# Edits to a minibinder against the glycine cleavage system H protein

The surface that the binder covers is a strip of β-strand flanked by loops and one short helical stretch. It is rich in acidic side chains, and nonpolar residues lie between them. The target is the glycine cleavage system H protein from an unclassified member of the Bdellovibrionales, and the sequence shown may be one domain of it. H proteins carry the lipoyl group that shuttles intermediates between the enzymes of glycine cleavage. The binder is a minibinder of 63 residues. All structures and all changes in binding described here are computed by a model; none has been measured.

Target sequence: MAHEIKPNLKYTDDHEWALLEGDVLTFGITDFAQSSLGDIVFVEFPEIGSMLEKGNPCGVIESIKSVNDLFSPASGEVLEVNENVSDSPENINHNAFGSWLVKVKITNKSEFDQLMSANEYKIHCEKIS

Starting binder sequence: RFRRRFGRHGRLDGRFAEILEEAFLRPYRPVRRIVKRLPSPRLRREQRAFLRASLQAFMAWLQ

In the starting design, two binder helices make most of the contacts. On the first, L25 packs against target V41, Y28 hydrogen-bonds to target E62, and R29 hydrogen-bonds to the backbone of V41 while lying against target F42 and P89. R32 forms salt bridges with target E44 and E62, R33 reaches target F42 and S86, and K36 pairs with target E47. On the second helix, R48 pairs with target E44, R52 pairs with target E62 and packs on V67, Q56 hydrogen-bonds to the backbone of I64, and M59 packs on I64. One binder residue, E21, sits close to target E90, a pairing of like charges. Each design below is compared with the baseline, the best design so far.

Design 1. The edit is R1→S, in the loop at the start of the binder. With R1→S introduced, the predicted affinity of the binder for the target falls, and the baseline stays as it is. R1 has no lasting contact with the target, and the model gives no dependable placement for the variant. The contacts therefore do not explain the decline. The edit does remove a positive charge, but its role cannot be read from the structure.

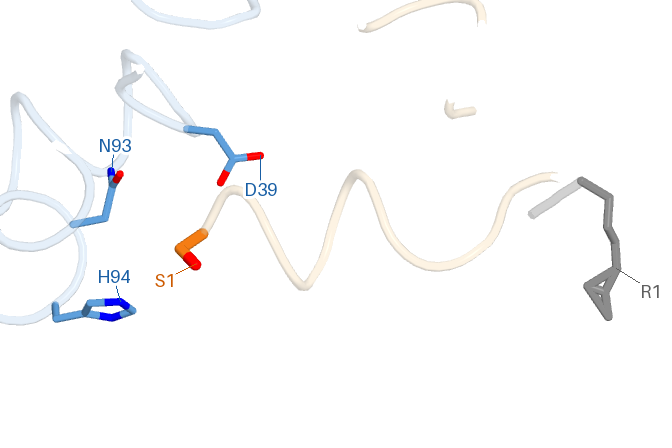
Close-up of R1→S laid onto the earlier design's pose, with the old side chain gray, the new one orange, and target residues D39, N93 and H94 blue. Each close-up shows one of several predicted models, with close polar atoms joined by dashes; the description keeps to bonds found in a majority of the models.

Design 2. The edit is L25→Q, on the first helix. With L25→Q, the predicted hold of the binder on the target loosens greatly, and the edit is not kept. In the baseline, L25 packs on target V41, a contact between two nonpolar side chains. Glutamine puts a polar amide in that place, and the variant has no reliable pose from which to read new contacts. The likely reason for the decline is that a polar group is a poor partner for V41.

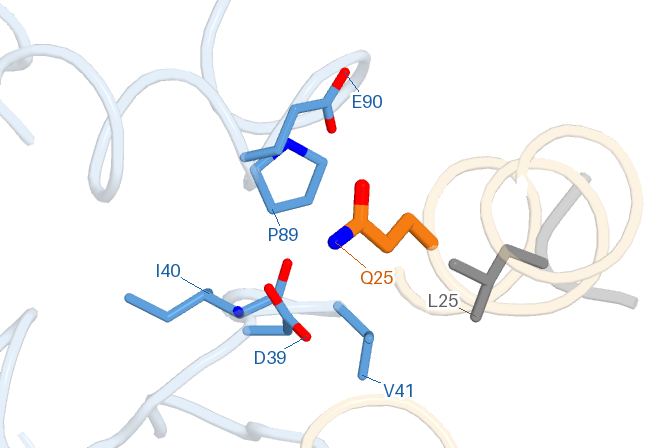
Close-up of L25→Q laid onto the earlier design's pose, with target residues D39, I40, V41, P89 and E90 drawn.

Design 3. The edit is R29→N, one helical turn further along. The affinity annotation for R29→N is a large predicted decline from the baseline, which is retained. R29 hydrogen-bonds to the backbone of target V41 and packs on target F42 and P89. Asparagine is polar but much shorter, and it carries no charge. It probably cannot span the same set of contacts, although the variant's own position is too uncertain to show what replaces them.

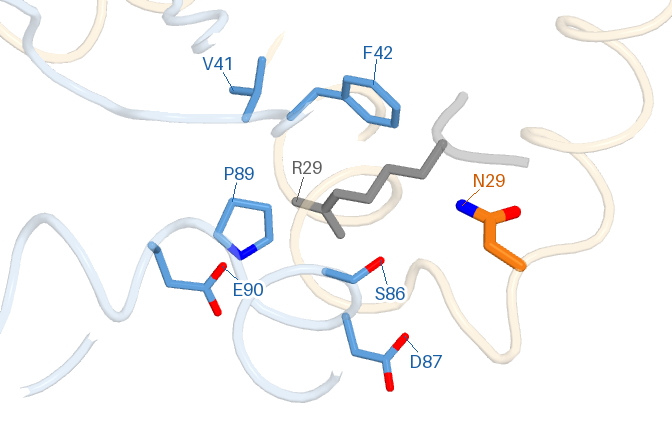
Close-up of R29→N laid onto the earlier design's pose, with target residues V41, F42, S86, D87, P89 and E90 drawn.

Design 4. The edit is A23→R, on the first helix. The expectation from the model is that A23→R strengthens binding, and the edit is carried forward into a new baseline. Neither the alanine nor the arginine has a steady contact with the target. The one recorded gain is elsewhere, where binder R11 now packs on target D39. An added positive charge may suit so acidic a surface from a distance, but no direct contact confirms this.

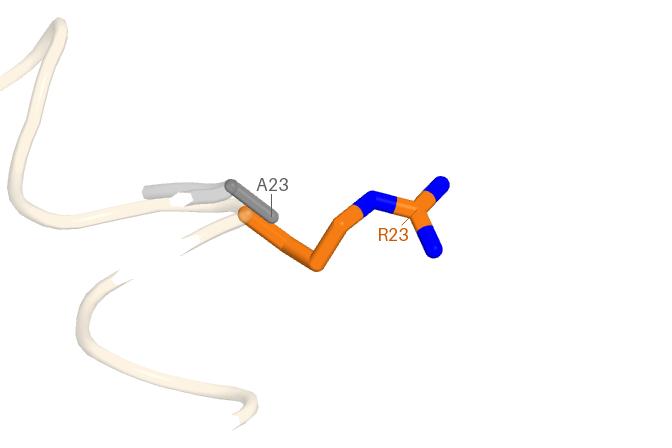
Close-up of A23→R, where no target residue is close enough to be drawn.

Design 5. The edit is L55→Y, on the second helix. The predicted consequence of L55→Y is strongly weakened binding, so the baseline keeps its leucine. L55 makes only marginal contact with target V41 and E62. Tyrosine is larger and adds a hydroxyl group, and the variant does not settle into a trustworthy pose. The extra bulk may not fit at this position, though the slight contacts of the leucine alone would not suggest so large an effect.

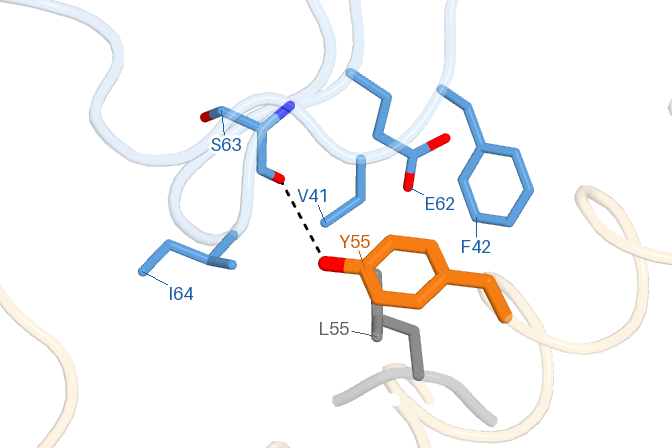
Close-up of L55→Y, with target residues V41, F42, E62, S63 and I64 drawn.

Design 6. The edit is R11→Y, on a short binder strand. With R11→Y introduced, the predicted affinity of the binder for the target falls far, and the edit is dropped. The arginine hydrogen-bonds to target Q34 and packs on target G38, D39 and N93. Tyrosine can still offer a ring and a hydroxyl group, but it has no positive charge to set beside the acidic D39. That loss is a plausible cause, although the variant's contacts cannot be resolved.

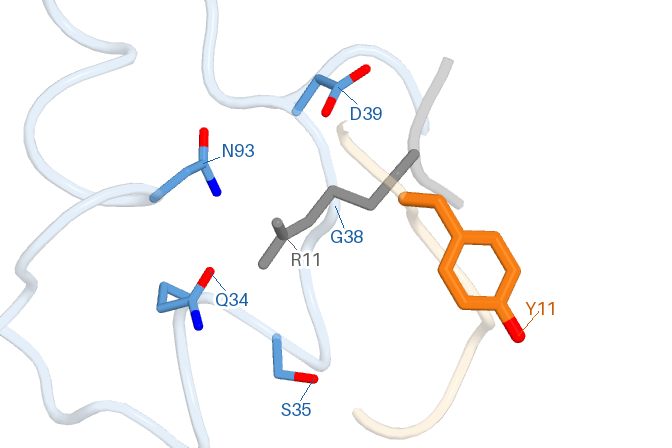
Close-up of R11→Y, with target residues Q34, S35, G38, D39 and N93 drawn.

Design 7. The edit is R29→F, at a position already tested with asparagine. With R29→F, the predicted hold of the binder on the target loosens greatly, and R29 remains in the baseline. Phenylalanine has the size and nonpolar character to lie against target F42 and P89, but its side chain cannot hydrogen-bond to the backbone of V41. Taken with R29→N, this suggests that the site needs both reach and polarity. The model again finds no firm pose for the variant.

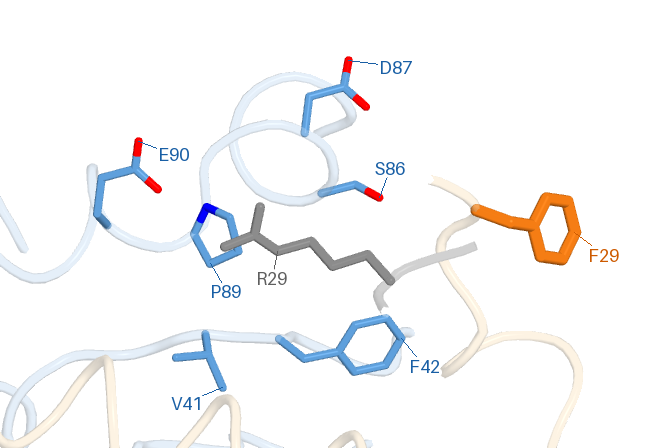
Close-up of R29→F laid onto the earlier design's pose, with target residues V41, F42, S86, D87, P89 and E90 drawn.

Design 8. The edit is R33→M, on the first helix. The affinity annotation for R33→M is a large predicted decline from the baseline, which does not change. In that baseline R33 packs on target F42, hydrogen-bonds to the backbone of target S86 and forms a salt bridge with target D87. Methionine could still touch F42, but it is uncharged and cannot pair with D87. The lost charge is the likeliest reason, and no replacement contacts can be assigned.

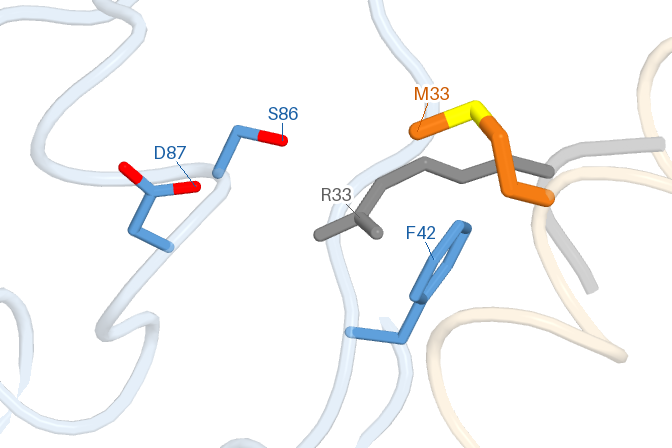
Close-up of R33→M, with target residues F42, S86 and D87 drawn.

Design 9. The edit is R11→N, a second substitution on the binder strand. The expectation from the model is that R11→N weakens binding severely, and the arginine stays. Asparagine can hydrogen-bond, as the arginine does with target Q34, but it is short and neutral. Like tyrosine at this position, it leaves target D39 without a positive partner, which is the simplest reading of both results. The placement of the variant is itself unclear.

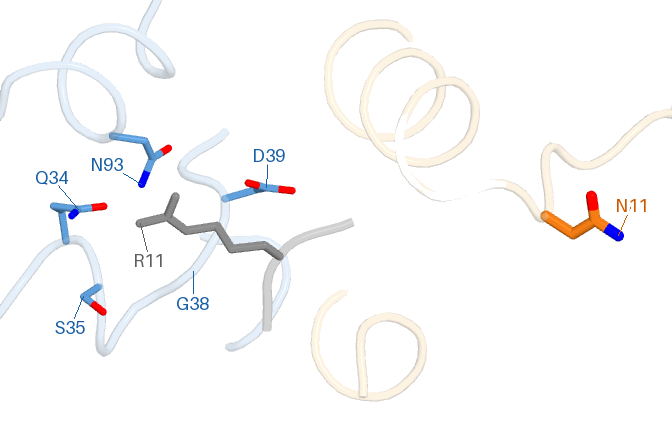
Close-up of R11→N laid onto the earlier design's pose, with target residues Q34, S35, G38, D39 and N93 drawn.

Design 10. The edit is R52→H, on the second helix. The predicted consequence of R52→H is strengthened binding, and the histidine enters the baseline. R52 has a salt bridge with target E62, packs on E62 and V67, and hydrogen-bonds to the backbone of S63 and I64. H52 gives up the salt bridge and the backbone bonds, but it hydrogen-bonds to E62 and packs on E62, S66 and V67. A compact aromatic ring that is also polar may suit this mixed patch better. Elsewhere, binder R33 loses its contacts with S86 and D87, while R48 gains packing on target V60.

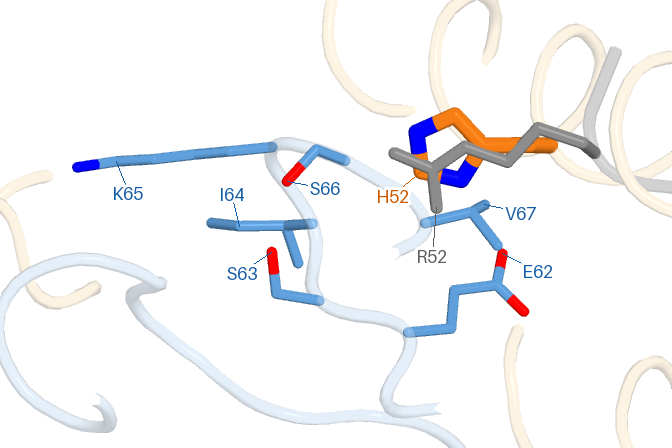
Close-up of R52→H, with target residues E62, S63, I64, K65, S66 and V67 drawn.

Design 11. The edit is Q47→L, on the second helix. With Q47→L introduced, the predicted affinity of the binder for the target falls far, and Q47 is kept. Neither side chain has a steady contact with the target. The only recorded change is that binder K36 no longer packs on target F42. That is a small difference beside so large a decline, and the contacts leave the result unexplained.

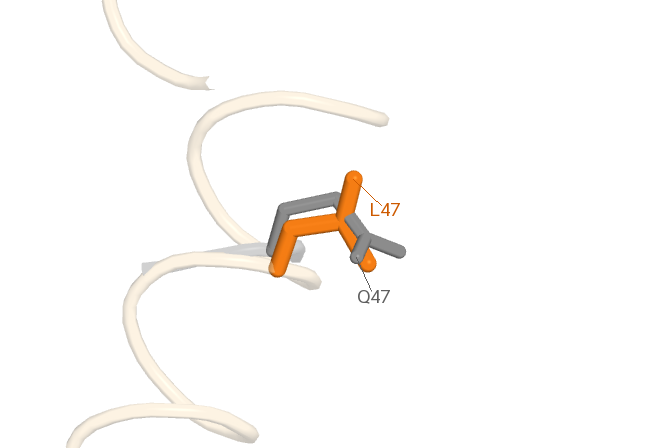
Close-up of Q47→L, where no target residue is close enough to be drawn.

Design 12. The edit is M59→F, near the end of the second helix. With M59→F, the predicted hold of the binder on the target loosens, and the methionine stays in the baseline. F59 still packs on target I64, as M59 does. Binder H52 and Q56 even gain hydrogen bonds to the backbone of I64 and K65 respectively, while binder F6 loses its packing on I64. The contact list does not account for the decline; the greater bulk of the ring is one possible cause.

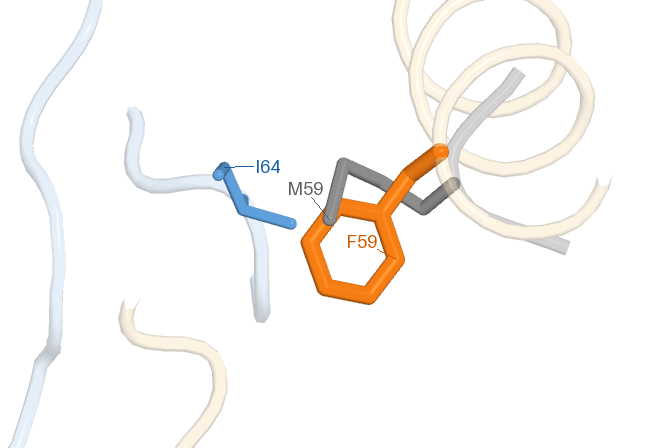
Close-up of M59→F, with target residue I64 drawn.

Design 13. The edit is D13→P, in a binder loop. The affinity annotation for D13→P is a predicted decline from the baseline, which stands. Residue 13 does not touch the target steadily in either form. Nearby, G10 gains a backbone hydrogen bond with target D39 and the side chain of R11 gains a hydrogen bond to target Q34, while F6 loses its packing on target I64. Proline is rigid and may disturb the loop, but the mixed contacts do not settle the matter.

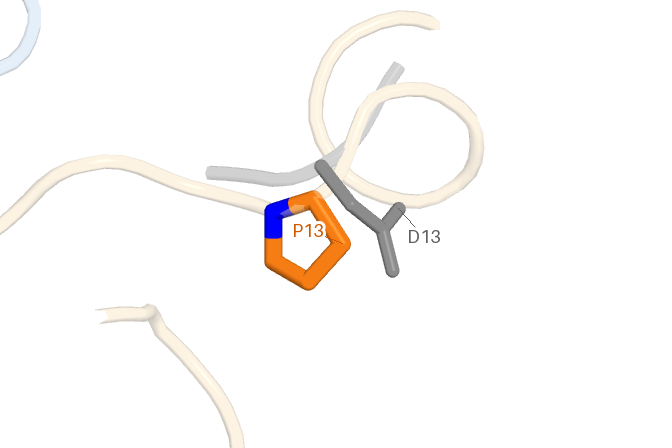
Close-up of D13→P, where no target residue is close enough to be drawn.

Design 14. The edit is L12→Y, on the binder strand. The expectation from the model is that L12→Y weakens binding severely, and L12 is retained. The backbone of L12 hydrogen-bonds to target D39, and its side chain packs on D39 and I64. Y12 keeps none of these contacts steadily, and neighbouring R11 loses its packing on target G38. The larger, more polar side chain probably fits poorly here and costs the strand its place against the target.

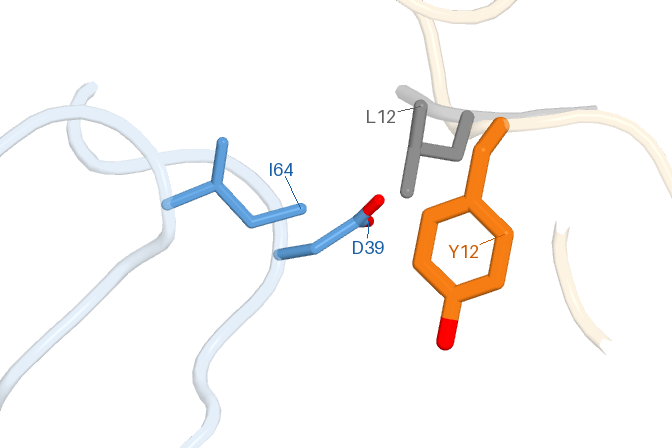
Close-up of L12→Y, with target residues D39 and I64 drawn.

Design 15. The edit is L55→R, a second substitution at this helix position. The predicted consequence of L55→R is strongly weakened binding, and the edit goes no further. L55 lies at the margin of target V41, E62, S63 and I64. Arginine brings a charge that could in principle attract E62, yet it fares as badly as tyrosine did. Both are larger and more polar than leucine, which may be what this position does not accept. The variant's pose is not reliable.

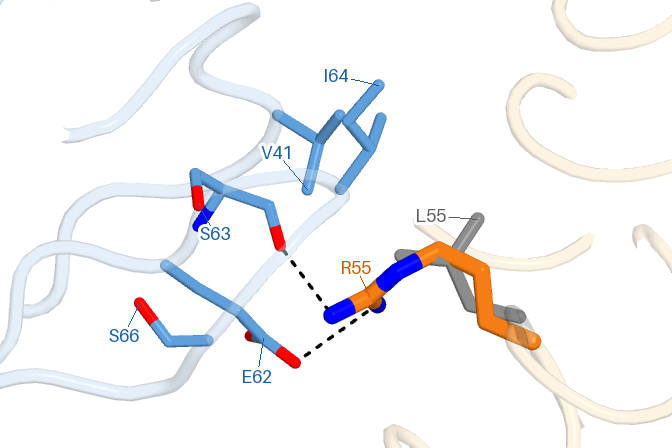
Close-up of L55→R, with target residues V41, E62, S63, I64 and S66 drawn.

Design 16. The edit is F16→V, on the first helix. With F16→V introduced, the predicted affinity of the binder for the target rises, and the valine joins the baseline. Residue 16 has no steady target contact before or after, so any effect is indirect. Binder K36 stops packing on target F42 and instead hydrogen-bonds to the backbone of F45 and forms a salt bridge with E47. This opposite-charge pair may contribute to the gain, but how a smaller residue 16 brings it about is not shown.

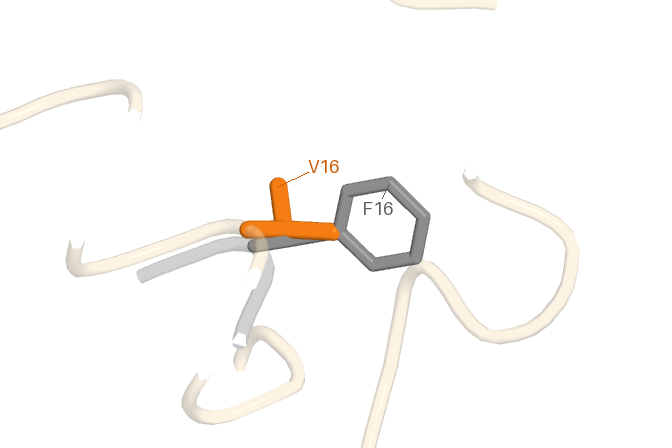
Close-up of F16→V, where no target residue is close enough to be drawn.

Design 17. The edit is M59→F, now tested on the newer baseline. With M59→F, the predicted hold of the binder on the target loosens greatly, and M59 remains. F59 packs on target I64 more fully than the methionine, which only grazes it. Against that, L12 loses its backbone hydrogen bond to target D39, R29 its packing on P89, and K36 its hydrogen bond to the backbone of F45. A bulkier residue 59 may gain its local contact at the expense of the wider interface.

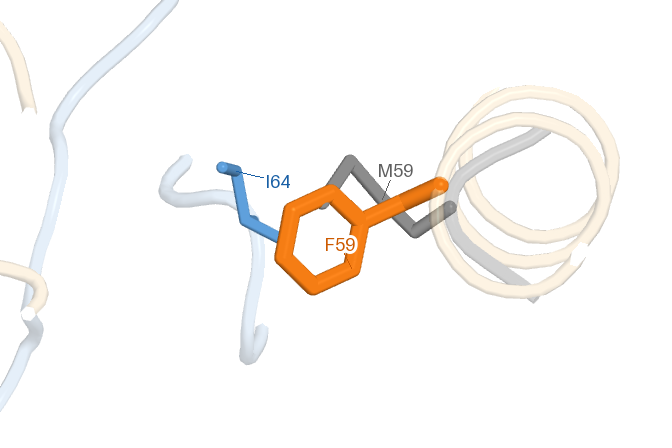
Close-up of M59→F on the newer baseline, with target residue I64 drawn.

Design 18. The edit is R1→S, also repeated on the newer baseline. The affinity annotation for R1→S is a predicted decline from the baseline, which keeps R1. Neither residue touches the target steadily. Binder R29 loses its packing on target F42 and P89, and K36 exchanges its hydrogen bond to the backbone of F45 for packing on F42. These losses are in keeping with the predicted decline, but why they follow from a distant loop residue remains unclear.

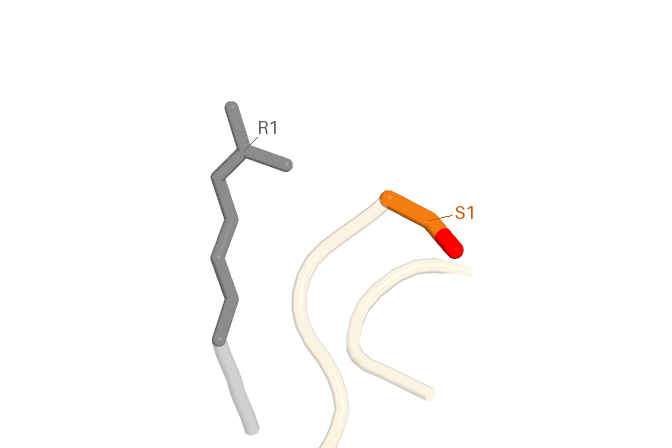
Close-up of R1→S with the old binder laid onto the new pose, where no target residue is close enough to be drawn.

The best design overall is the one that carries A23→R, R52→H and F16→V together. Its predicted binding is far stronger than that of the starting design.

Final binder sequence: RFRRRFGRHGRLDGRVAEILEERFLRPYRPVRRIVKRLPSPRLRREQRAFLHASLQAFMAWLQ

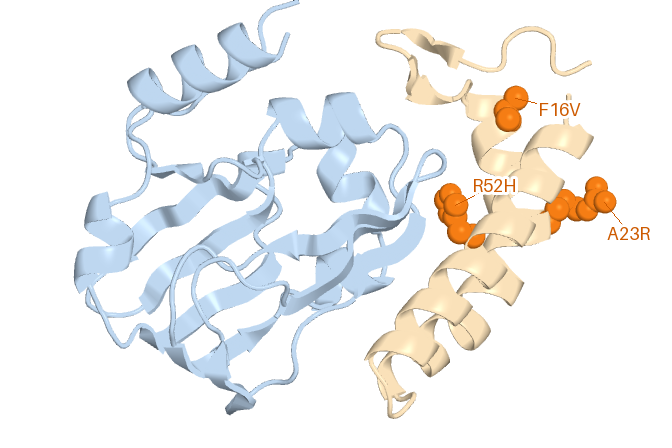
The whole final complex, with the target pale blue, the binder pale orange, and the side chains that differ from the start shown as orange spheres.

What this target wants from a binder, as far as the predictions show, is positive charge placed among its acidic residues, with nonpolar contacts in between. The predictions favor arginine at binder position 11, beside target D39, and at position 29, where it bonds to the backbone of V41 and packs on F42 and P89. At each of these positions, both replacements tried are predicted to do far worse. Arginine is also favored over methionine at position 33, although its contacts with S86 and D87 are absent from the final design, so their individual value is uncertain. R32, K36 and R48 face target E44, E47 and E62 in the final interface, but no edit tests them directly.

Leucine is favored at positions 12 and 25, against target D39, I64 and V41. It is favored at position 55 too, where larger polar side chains are best avoided. At position 52, next to target E62 and V67, a compact polar ring is predicted to serve better than a long charged chain, so more positive charge is not always an improvement. At position 59, methionine is preferred to phenylalanine even though the ring keeps its contact with I64; a local contact may not be enough if the rest of the interface suffers.

Residues away from the target also matter. The predictions favor R23 and V16, and they disfavor serine at position 1, proline at 13 and leucine at 47, without contacts that fully explain why. Such positions are best changed with caution, and the reasons offered for them held loosely.